Q: The target is the molecular chaperone GrpE from Catenibacillus scindens, possibly just one domain of it. Its sequence is MFFKKSKRPSSQSNMLSDEIHQLHIKQEDCIQRIARMQEKLDSAISQQNMNKKIQEDLCGQLNENTRELRQHHMALEDFLDTVEEQCQCHEKISSLQSDNQALLQSCLRYYTLLWNMENSASSPSIPDSFIAQLRTFHEQMEPVLQKCGIQIIDQTGISVDYTIHEVTAVSDTGDAALDRKVAQILTPGFIYKGNIHKKARVLAFRLAAKETEMPSGHSIEKKGDSFNV

The starting design, an 87-residue minibinder, is MSDFEKLLEIVRKNKDDIAKAIKEFDEAYKNLGVDHKMFSSKNFVVYINRFEEDDEIVYLILIYDKKGIWYLFEISDEEFKELIKLL

The two are predicted to dock like this:
């Protein structure tokens, strides 16, 4: 800095006025720059605050969605456990039904054995004590089966009912009152708890034609076709 | 001892009575479709009942010793066929 010594001319007042004016111009430019920087900073802060608010809202939504997913997952697990238990119960019921059917079939087979033996015992060479024992077992077994919900189809003289009887053969008769009635039970039938387990195989009466010979009146000559059910 | 082995032993000891009845039953079934029959001889009553239930065939063979003893055997179709072959 080189100043002329001590005193400036009257023009010194003019130079000082110009320098002050230039300082005001620079000051105003700095103020405007600071104002623009402040506007940019305020805009950046506003945008940062908006982004923070968006992040908080998204985190809140994620937390709520996570909570809902946990609730749905827990409900689904409970439902799947219930389905598994029902499947296991169904399997146990199916197994018990199969076992019950096998027991039923075996019991009815042995009852049918007694029935067939008693009705086959016609020879005088068969001991009376044997026949008496068969009859006793048969009579004692009937009420036991009835207590188990088994109804035995063994009546003769009733009208043929195709829901419970299977007509295997016919026997000709001259009596119109016997037409379509059960003549003989060949094999007993069974109803278990109201459902047909096995139809009784029967010999049915048929009213014979009065004007024709009876060459086919003993339909036991059927070629075994009636046994294929 | 199985029911089949016990049955076979009794049948072999009594060929004129029990074995004859079993052979006659097999012939009656094959020729006439008879599924049960009672036989009586001097010493025995023999009763044979063939059951056909769905896909299963079972023979119940009852032998009554006329001294008052009952024998009951349940055998399969395969066992009955084997019994016939051995007679």
């Amino acid at each position: 800095m080189f100043f002329k010594k001590s005193k400036r001319p009257s023009s010194q007042s003019n130079m000082l006025s110009d320098e002050i004016h230039q300082l005001h111009i620079k000051q105003e430019d700095c103020i405007q720059r600071i104002a623009r920087m402040q506007e940019k900073l305020d805009s950046a802060i506003s945008q940062q605050n908006m982004n923070k608010k968006i992040q908080e809202d998204l985190c809140g939504q994620l937390n709520e969605n996570t909570r809902e997913l946990r609730q749905h997952h827990m409900a689904l697990e409970d439902f799947l456990d219930t389905v598994e238990e029902q499947c296991q119960c169904h399997e146990k019921i199916s197994s018990l039904q199969s076992d019950n059917q096998a027991l039923l079939q075996s019991c009815l087979r042995y009852y049918t054995l007694l029935w067939n033996m008693e009705n086959s015992a016609s020879s005088p060479s068969i001991p009376d004590s044997f026949i008496a024992q068969l009859r006793t077992f048969h009579e004692q077994m009937e009420p036991v089966l009835q207590k188990c919900g088994i109804q035995i189809i063994d009546q003769t003289g009733i009208s043929v009912d195709y829901t419970i009887h299977e007509v295997t053969a016919v026997s000709d008769t001259g009596d119109a009152a016997l037409d379509r009635k059960v003549a003989q039970i060949l094999t007993p039938g069974f109803i278990y708890k109201g459902n047909i387990h096995k139809k009784a195989r029967v010999l049915a009466f048929r009213l014979a034609a009065k004007e024709t010979e009876m060459p086919s009146g003993h339909s036991i000559e059927k070629k075994g076709d009636s046994f294929n059910v | 001892m199985s029911d089949f082995e016990k049955l076979l032993e009794i049948v072999r000891k009594n060929k004129d009575d029990i074995a004859k009845a079993i052979k006659e039953f097999d012939e009656a079934y094959k020729n006439l479709g008879v599924d049960h029959k009672m036989f009586s001889s001097k010493n025995f009553v023999v009763y044979i009942n063939r059951f056909e239930e769905d896909d299963e065939i079972v023979y119940l063979i009852l032998i009554y010793d006329k001294k008052g003893i009952w024998y009951l055997f349940e055998i399969s179709d395969e066992e009955f066929k084997e019994l016939i072959k051995l007679l």

Where do the two meet?

A: Every structure and outcome here is a prediction, with no binding measurements behind it. The binder lays four strands against a mostly helical part of the target. Binder M38, Y47, F51, L60, L62, Y64 and W70 cover a largely hydrophobic surface that includes target Y110, L113, M117, I126 and F130. Polar contacts reach target Q105, R109, N116, S125 and Q133. Throughout, residues numbered above 100 are the target's, and the rest are the binder's.

Q: Quick sanity check on M38L with F51R: gain, loss, or wash?

A: A large predicted loss, so the start remains the baseline. M38, on the first strand, nestles among M117, S120, A121, I126 and F130, while F51, on the second, lies against R109, T112 and L113. The variant has no reliable pose. Branched leucine may fit less well than flexible methionine, and arginine would bring positive charge beside R109.

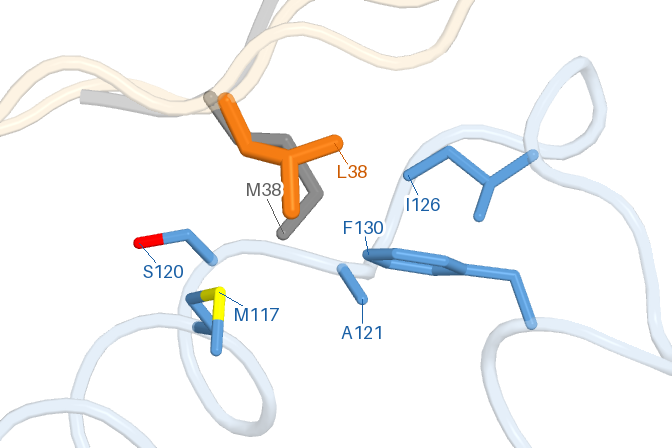
M38L beside target M117, S120, A121, I126 and F130, with the old side chain gray, the new one orange and target residues blue. Throughout, dashed lines are the polar contacts of just the one model drawn; the discussion ignores those that don't recur across predictions.

Q: If we swap in F51Y and L62A, does the binder hold onto the target any differently?

A: Yes, its predicted hold is far weaker, again without a dependable pose. Tyrosine adds a hydroxyl where F51 meets R109, T112 and L113. Alanine removes most of L62, a third-strand side chain covering M117 and F130. Either mutation could be responsible.

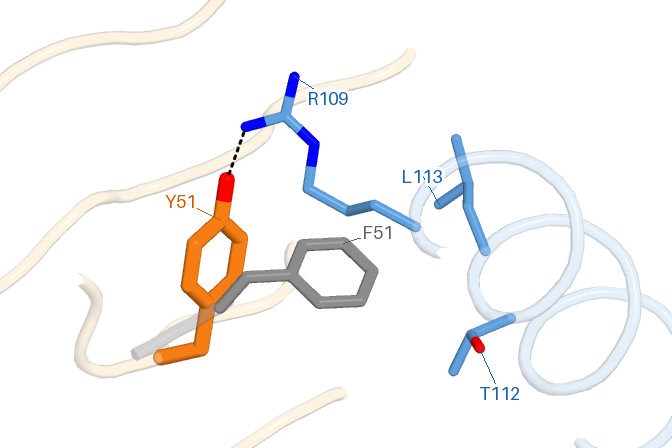
F51Y with target R109, T112 and L113.

Q: Does M38A with Y47F compromise binding relative to the baseline?

A: No, it's a predicted improvement and becomes the baseline. A38 gives up methionine's packing and only grazes S120. On the second strand, Y47 lay against L113, N116 and M117, whereas F47 meets M117, I126 and F130 in a shifted pose. Binder D35 and E56 gain salt bridges to R201 and R109 respectively, while V45 leaves F130 and F51 leaves L113. Dropping the hydroxyl may suit this greasy patch, but the two mutations can't be separated.

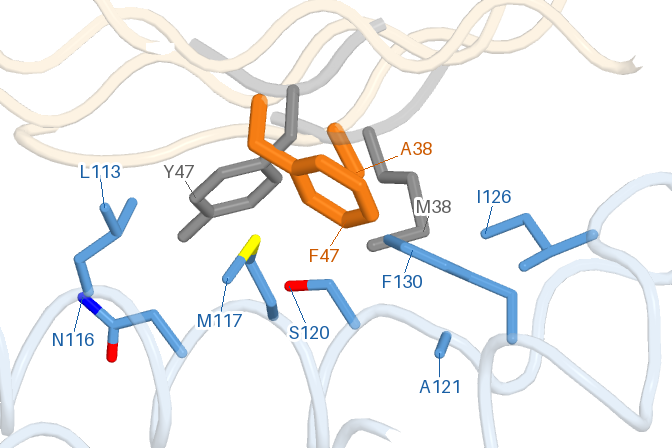
Y47F and M38A among target L113, N116, M117, S120, I126 and F130.

Q: Gain, loss, or wash for L60F plus E74Y?

A: A heavy loss, as modelled. F60, on the third strand, touches the same R109, Y110 and L113 as leucine did. On the fourth, Y74 hydrogen-bonds to R109, replacing the bond from E74 to Y110. Two new rings may crowd this area, though the contacts don't establish that.

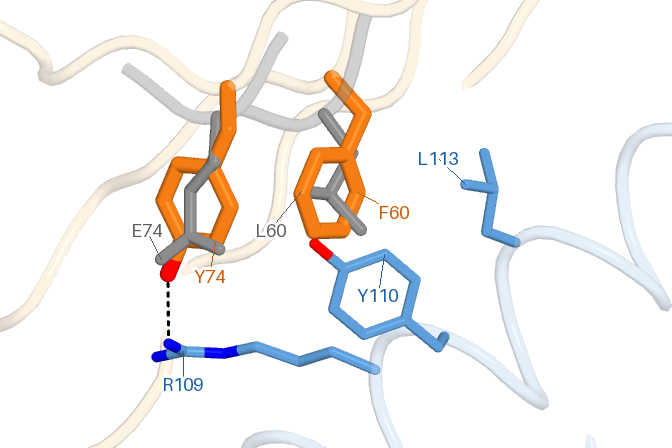
L60F and E74Y near target R109, Y110 and L113.

Q: With A38E and F51N, does the hold change?

A: Yes, it's predicted to weaken. E38 only brushes S120 and A121, and N51 keeps R109 but loses T112. Binder F47 and Y64 both come off F130. New hydrogen bonds from the G33 backbone to R201 and from D35 to T187 apparently don't make up for the lost packing.

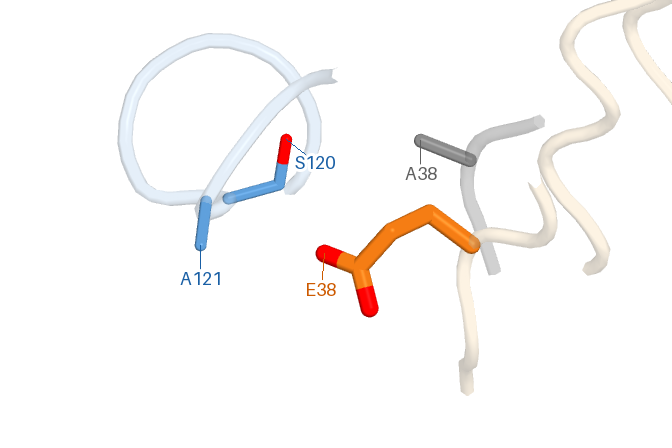
A38E next to target S120 and A121.

Q: Is binding compromised by D35N with L72V?

A: Yes, severely, in the prediction. Neutral asparagine cannot keep the salt bridge from loop residue D35 to R201. On the fourth strand, L72 skims L113, and the shorter valine skims Y110 instead. The lost charge pair is one possible cause, but valine might also disturb the binder's own packing.

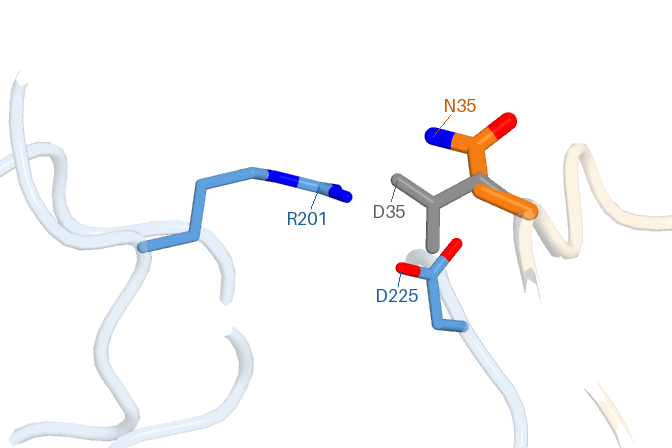
D35N near target R201 and D225.

Q: Quick check on F47D, N49W and D54S: gain, loss, or wash?

A: A large computed loss, with no trustworthy pose. Aspartate puts a charge where F47 meets hydrophobic M117, I126 and F130, which is probably costly. Bulky tryptophan replaces N49, which rests on L113 and hydrogen-bonds to N116. The loop mutation removes the aspartate that bonds to Q105.

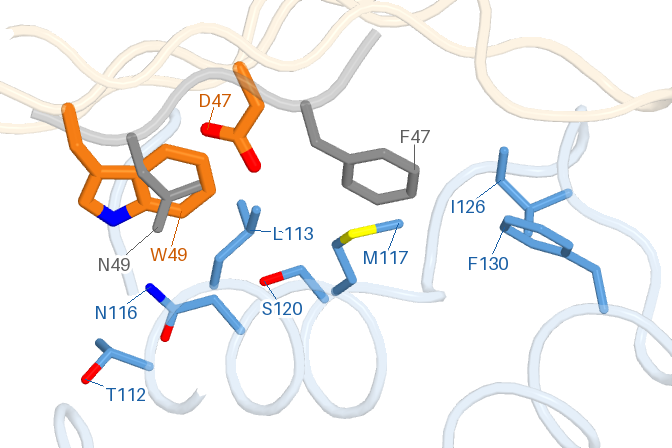
N49W and F47D with target L113, N116, M117, I126 and F130.

Q: If we swap in V45I, N49Q and V58I, does it hold any differently?

A: Yes, it's expected to hold far less well. On the second strand, residue 45 moves from I126 to F130, and Q49 keeps the hydrogen bond to N116 but loses L113. I58, on the third, stays on R109. Binder W70 gains packing on F130 and L134, so added contacts don't guarantee a better design.

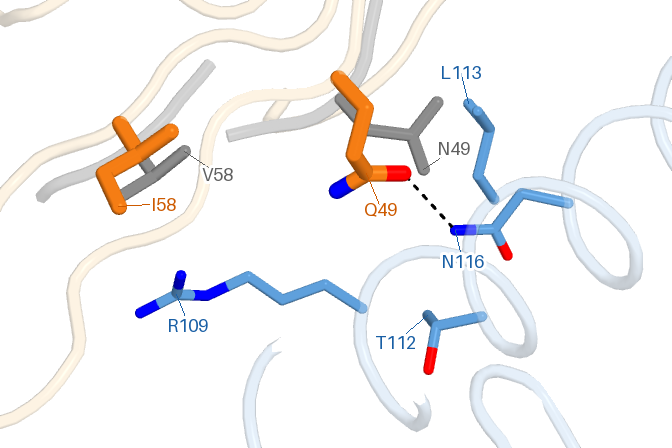
N49Q and V58I beside target R109, T112, L113 and N116.

Q: Does S40P with V45I and V58I compromise binding?

A: No, it's predicted to roughly match the baseline, which stays. P40, on the first strand, rests against S125, which serine only grazed. The isoleucines keep the valines' partners, I126 and R109. The pose shifts, W70 gains F130 and L134, and E56 loses its salt bridge. Since both isoleucines are tolerated here, N49Q is the likely problem in the previous variant, unless proline compensates.

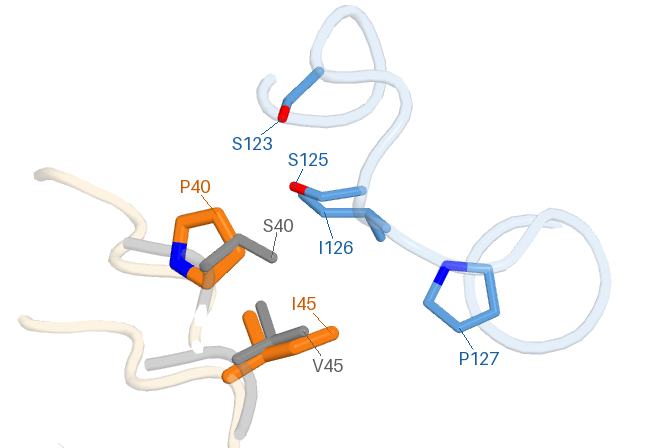
S40P and V45I by target S123, S125, I126 and P127.

Q: And D35P, A38L and L72V: gain, loss, or wash?

A: A steep predicted loss. L38 reaches S120 and I126, and V72 settles on Y110, but P35 gives up the salt bridge to R201. As the pose moves, F47 trades F130 for L113 and N116, V45 leaves I126, and E56 loses R109. Both variants that pair L72V with a mutation at 35 fare badly, so the blame remains unresolved.

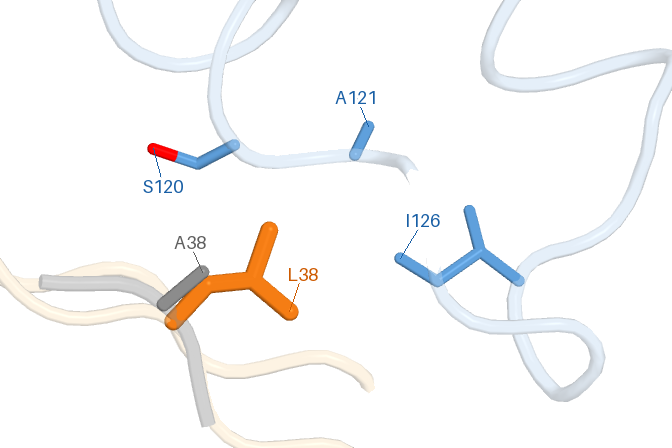
A38L with target S120, A121 and I126.

Q: Do F47L and Y64W alter the binder's hold?

A: Yes, the modelled hold drops sharply. L47 touches L113 and M117 but misses I126 and F130, and binder N49 slips off L113. W64, on the third strand, keeps tyrosine's partners, P127 and F130. Position 47 may need an aromatic ring's breadth, though tryptophan's bulk could also matter.

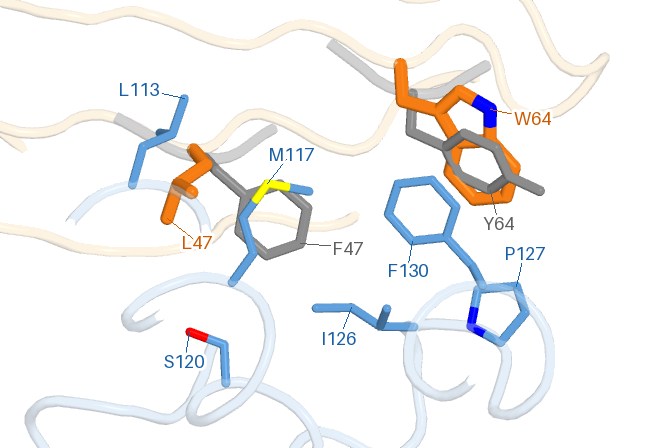
F47L and Y64W amid target L113, M117, I126, P127 and F130.

Q: Does combining V45I, E53L and E74A compromise binding?

A: Yes, predicted binding is far worse, and no pose is convincing. Leucine cannot form the salt bridge from second-strand E53 to R109, nor alanine the hydrogen bond from E74 to Y110. V45I is tolerated in another variant, so suspicion falls on losing the glutamates.

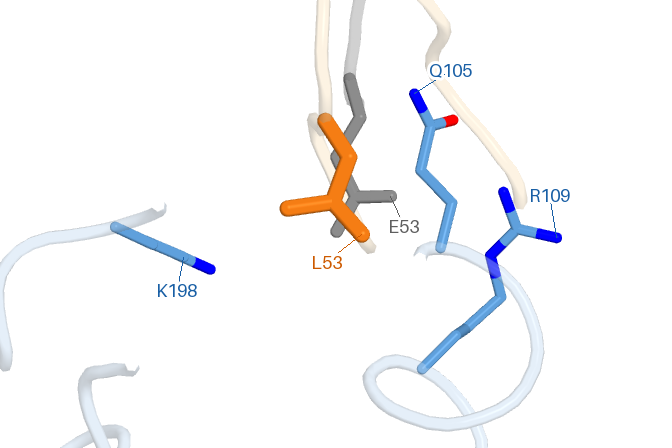
E53L near target Q105, R109 and K198.

Q: Gain, loss, or wash with A38G, E53Q and D54N?

A: A major loss, by prediction. G38 makes no lasting contact, and glycine tends to destabilize strands. Q53 abandons the salt bridge to R109 for hydrogen bonds and packing with H197, while N54 only brushes Q105, losing aspartate's hydrogen bond. Neutral amides may be poor substitutes for acids near R109.

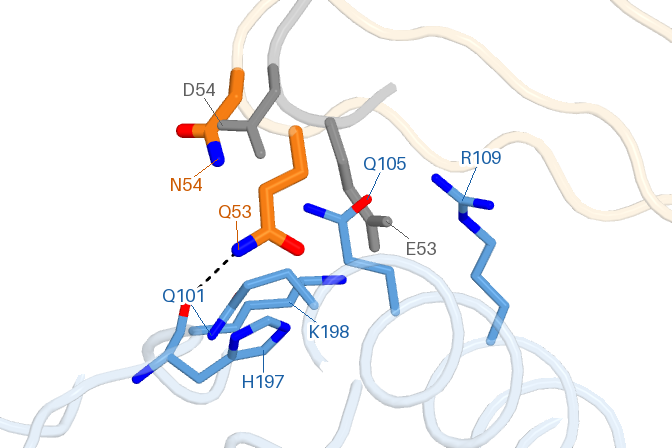
E53Q and D54N with target Q105, R109, H197 and K198.

Q: If we swap in H36K, A38S and F51W, is the hold any different?

A: Yes, it's predicted to be much weaker, with no credible pose. Lysine replaces the first-strand histidine resting on N116, serine adds polarity near S120, and tryptophan enlarges the ring against R109 and T112. Every replacement of F51 accompanies a loss, although none comes alone.

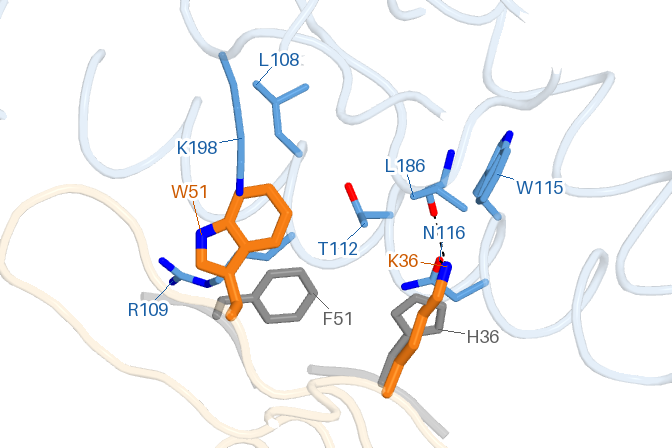
F51W and H36K near target R109, T112, W115 and N116.

Q: Does V34I with A38M and L62V compromise binding?

A: No, it's a computed improvement and the new baseline. Restored M38 again fills the space among M117, S120, A121, I126 and F130. V62 touches L113 as well as leucine's partner M117, while loop residue 34 has no lasting target contact before or after. The pose shifts, with V45 regaining F130 and F47 trading it for L113 and N116. Methionine's packing plausibly helps, but its share isn't isolated.

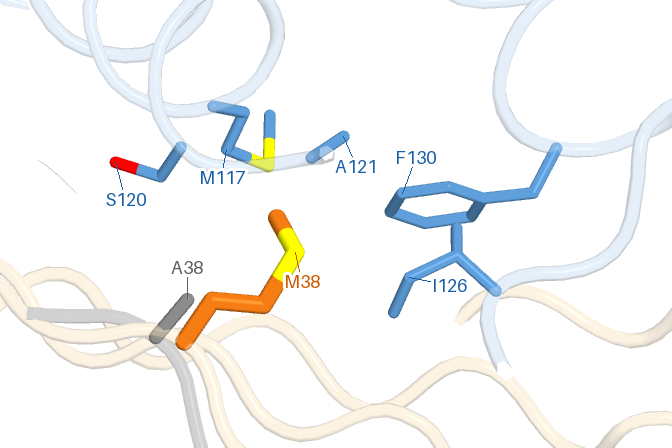
A38M among target M117, S120, A121, I126 and F130.

Q: Quick check on S40L and L60M: gain, loss, or wash?

A: A predicted wash, so the baseline stays. In this baseline S40 hydrogen-bonds to the side chain and backbone of S125, whereas leucine leans on I126. M60 keeps leucine's contacts with R109, Y110 and L113. Binder V45 loses I126, and loop residue K66 loses S125 and P127. The new packing may offset those losses.

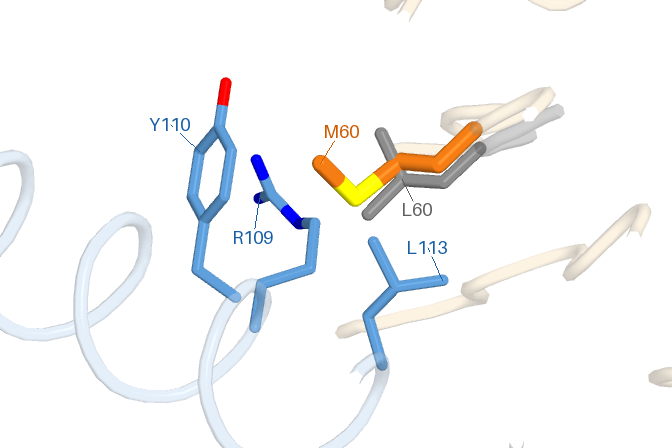
L60M against target R109, Y110 and L113.

Q: With H36Y and S40L, does it hold any differently?

A: Not really; the predicted hold is about the same. Y36 rests on N116 as histidine did, and L40 again exchanges hydrogen bonds to S125 for packing on I126. V45 moves from I126 to P127, and W70 gains F137. K66 loses its bond to S125 and D35 its salt bridge to R201, so neither seems essential here.

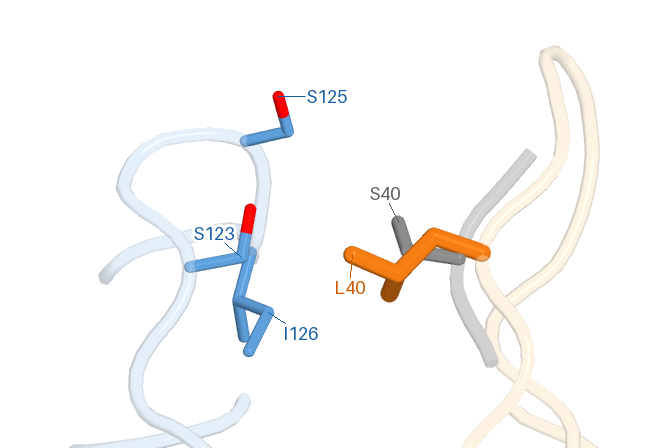
S40L beside target S123, S125 and I126.

Q: Which design comes out best overall?

A: The baseline carrying V34I, Y47F and L62V, with M38 back in place. It has a confidently modelled interface and is predicted to be far better than the start. Its sequence is MSDFEKLLEIVRKNKDDIAKAIKEFDEAYKNLGIDHKMFSSKNFVVFINRFEEDDEIVYLIVIYDKKGIWYLFEISDEEFKELIKLL

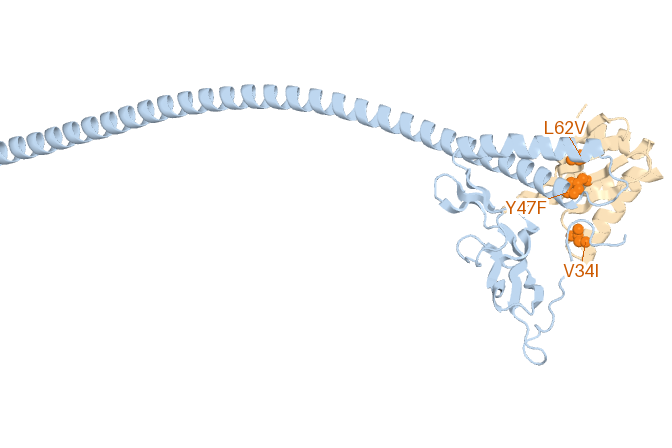
The whole final complex, with the target pale blue, the binder pale orange and side chains that differ from the start as orange spheres.

Q: What does this target want from a binder?

A: The predictions favor broad hydrophobic coverage of target L113, M117, I126 and F130. That means phenylalanine at binder 47, methionine at 38 (though alanine serves in a shifted pose), and aliphatic side chains such as valine at 45 and 62. Leucine or methionine at 60 and phenylalanine at 51 extend the cover toward R109, while Y64 and W70 lie against F130.

Around that core, they favor short, polar N49 for target N116, acidic E53 for R109, and E74 to hydrogen-bond with Y110. D35 pairs with R201, although that bridge can be lost without evident cost. Positions 36, 40 and 58 appear to have some latitude.

The predictions disfavor charge at 47, longer side chains at 49, replacing F51, shortening L72, adding rings at 60 and 74, and removing the acids at 35, 53 or 74. Each of these mutations comes with others, so the warnings are inferences from combinations.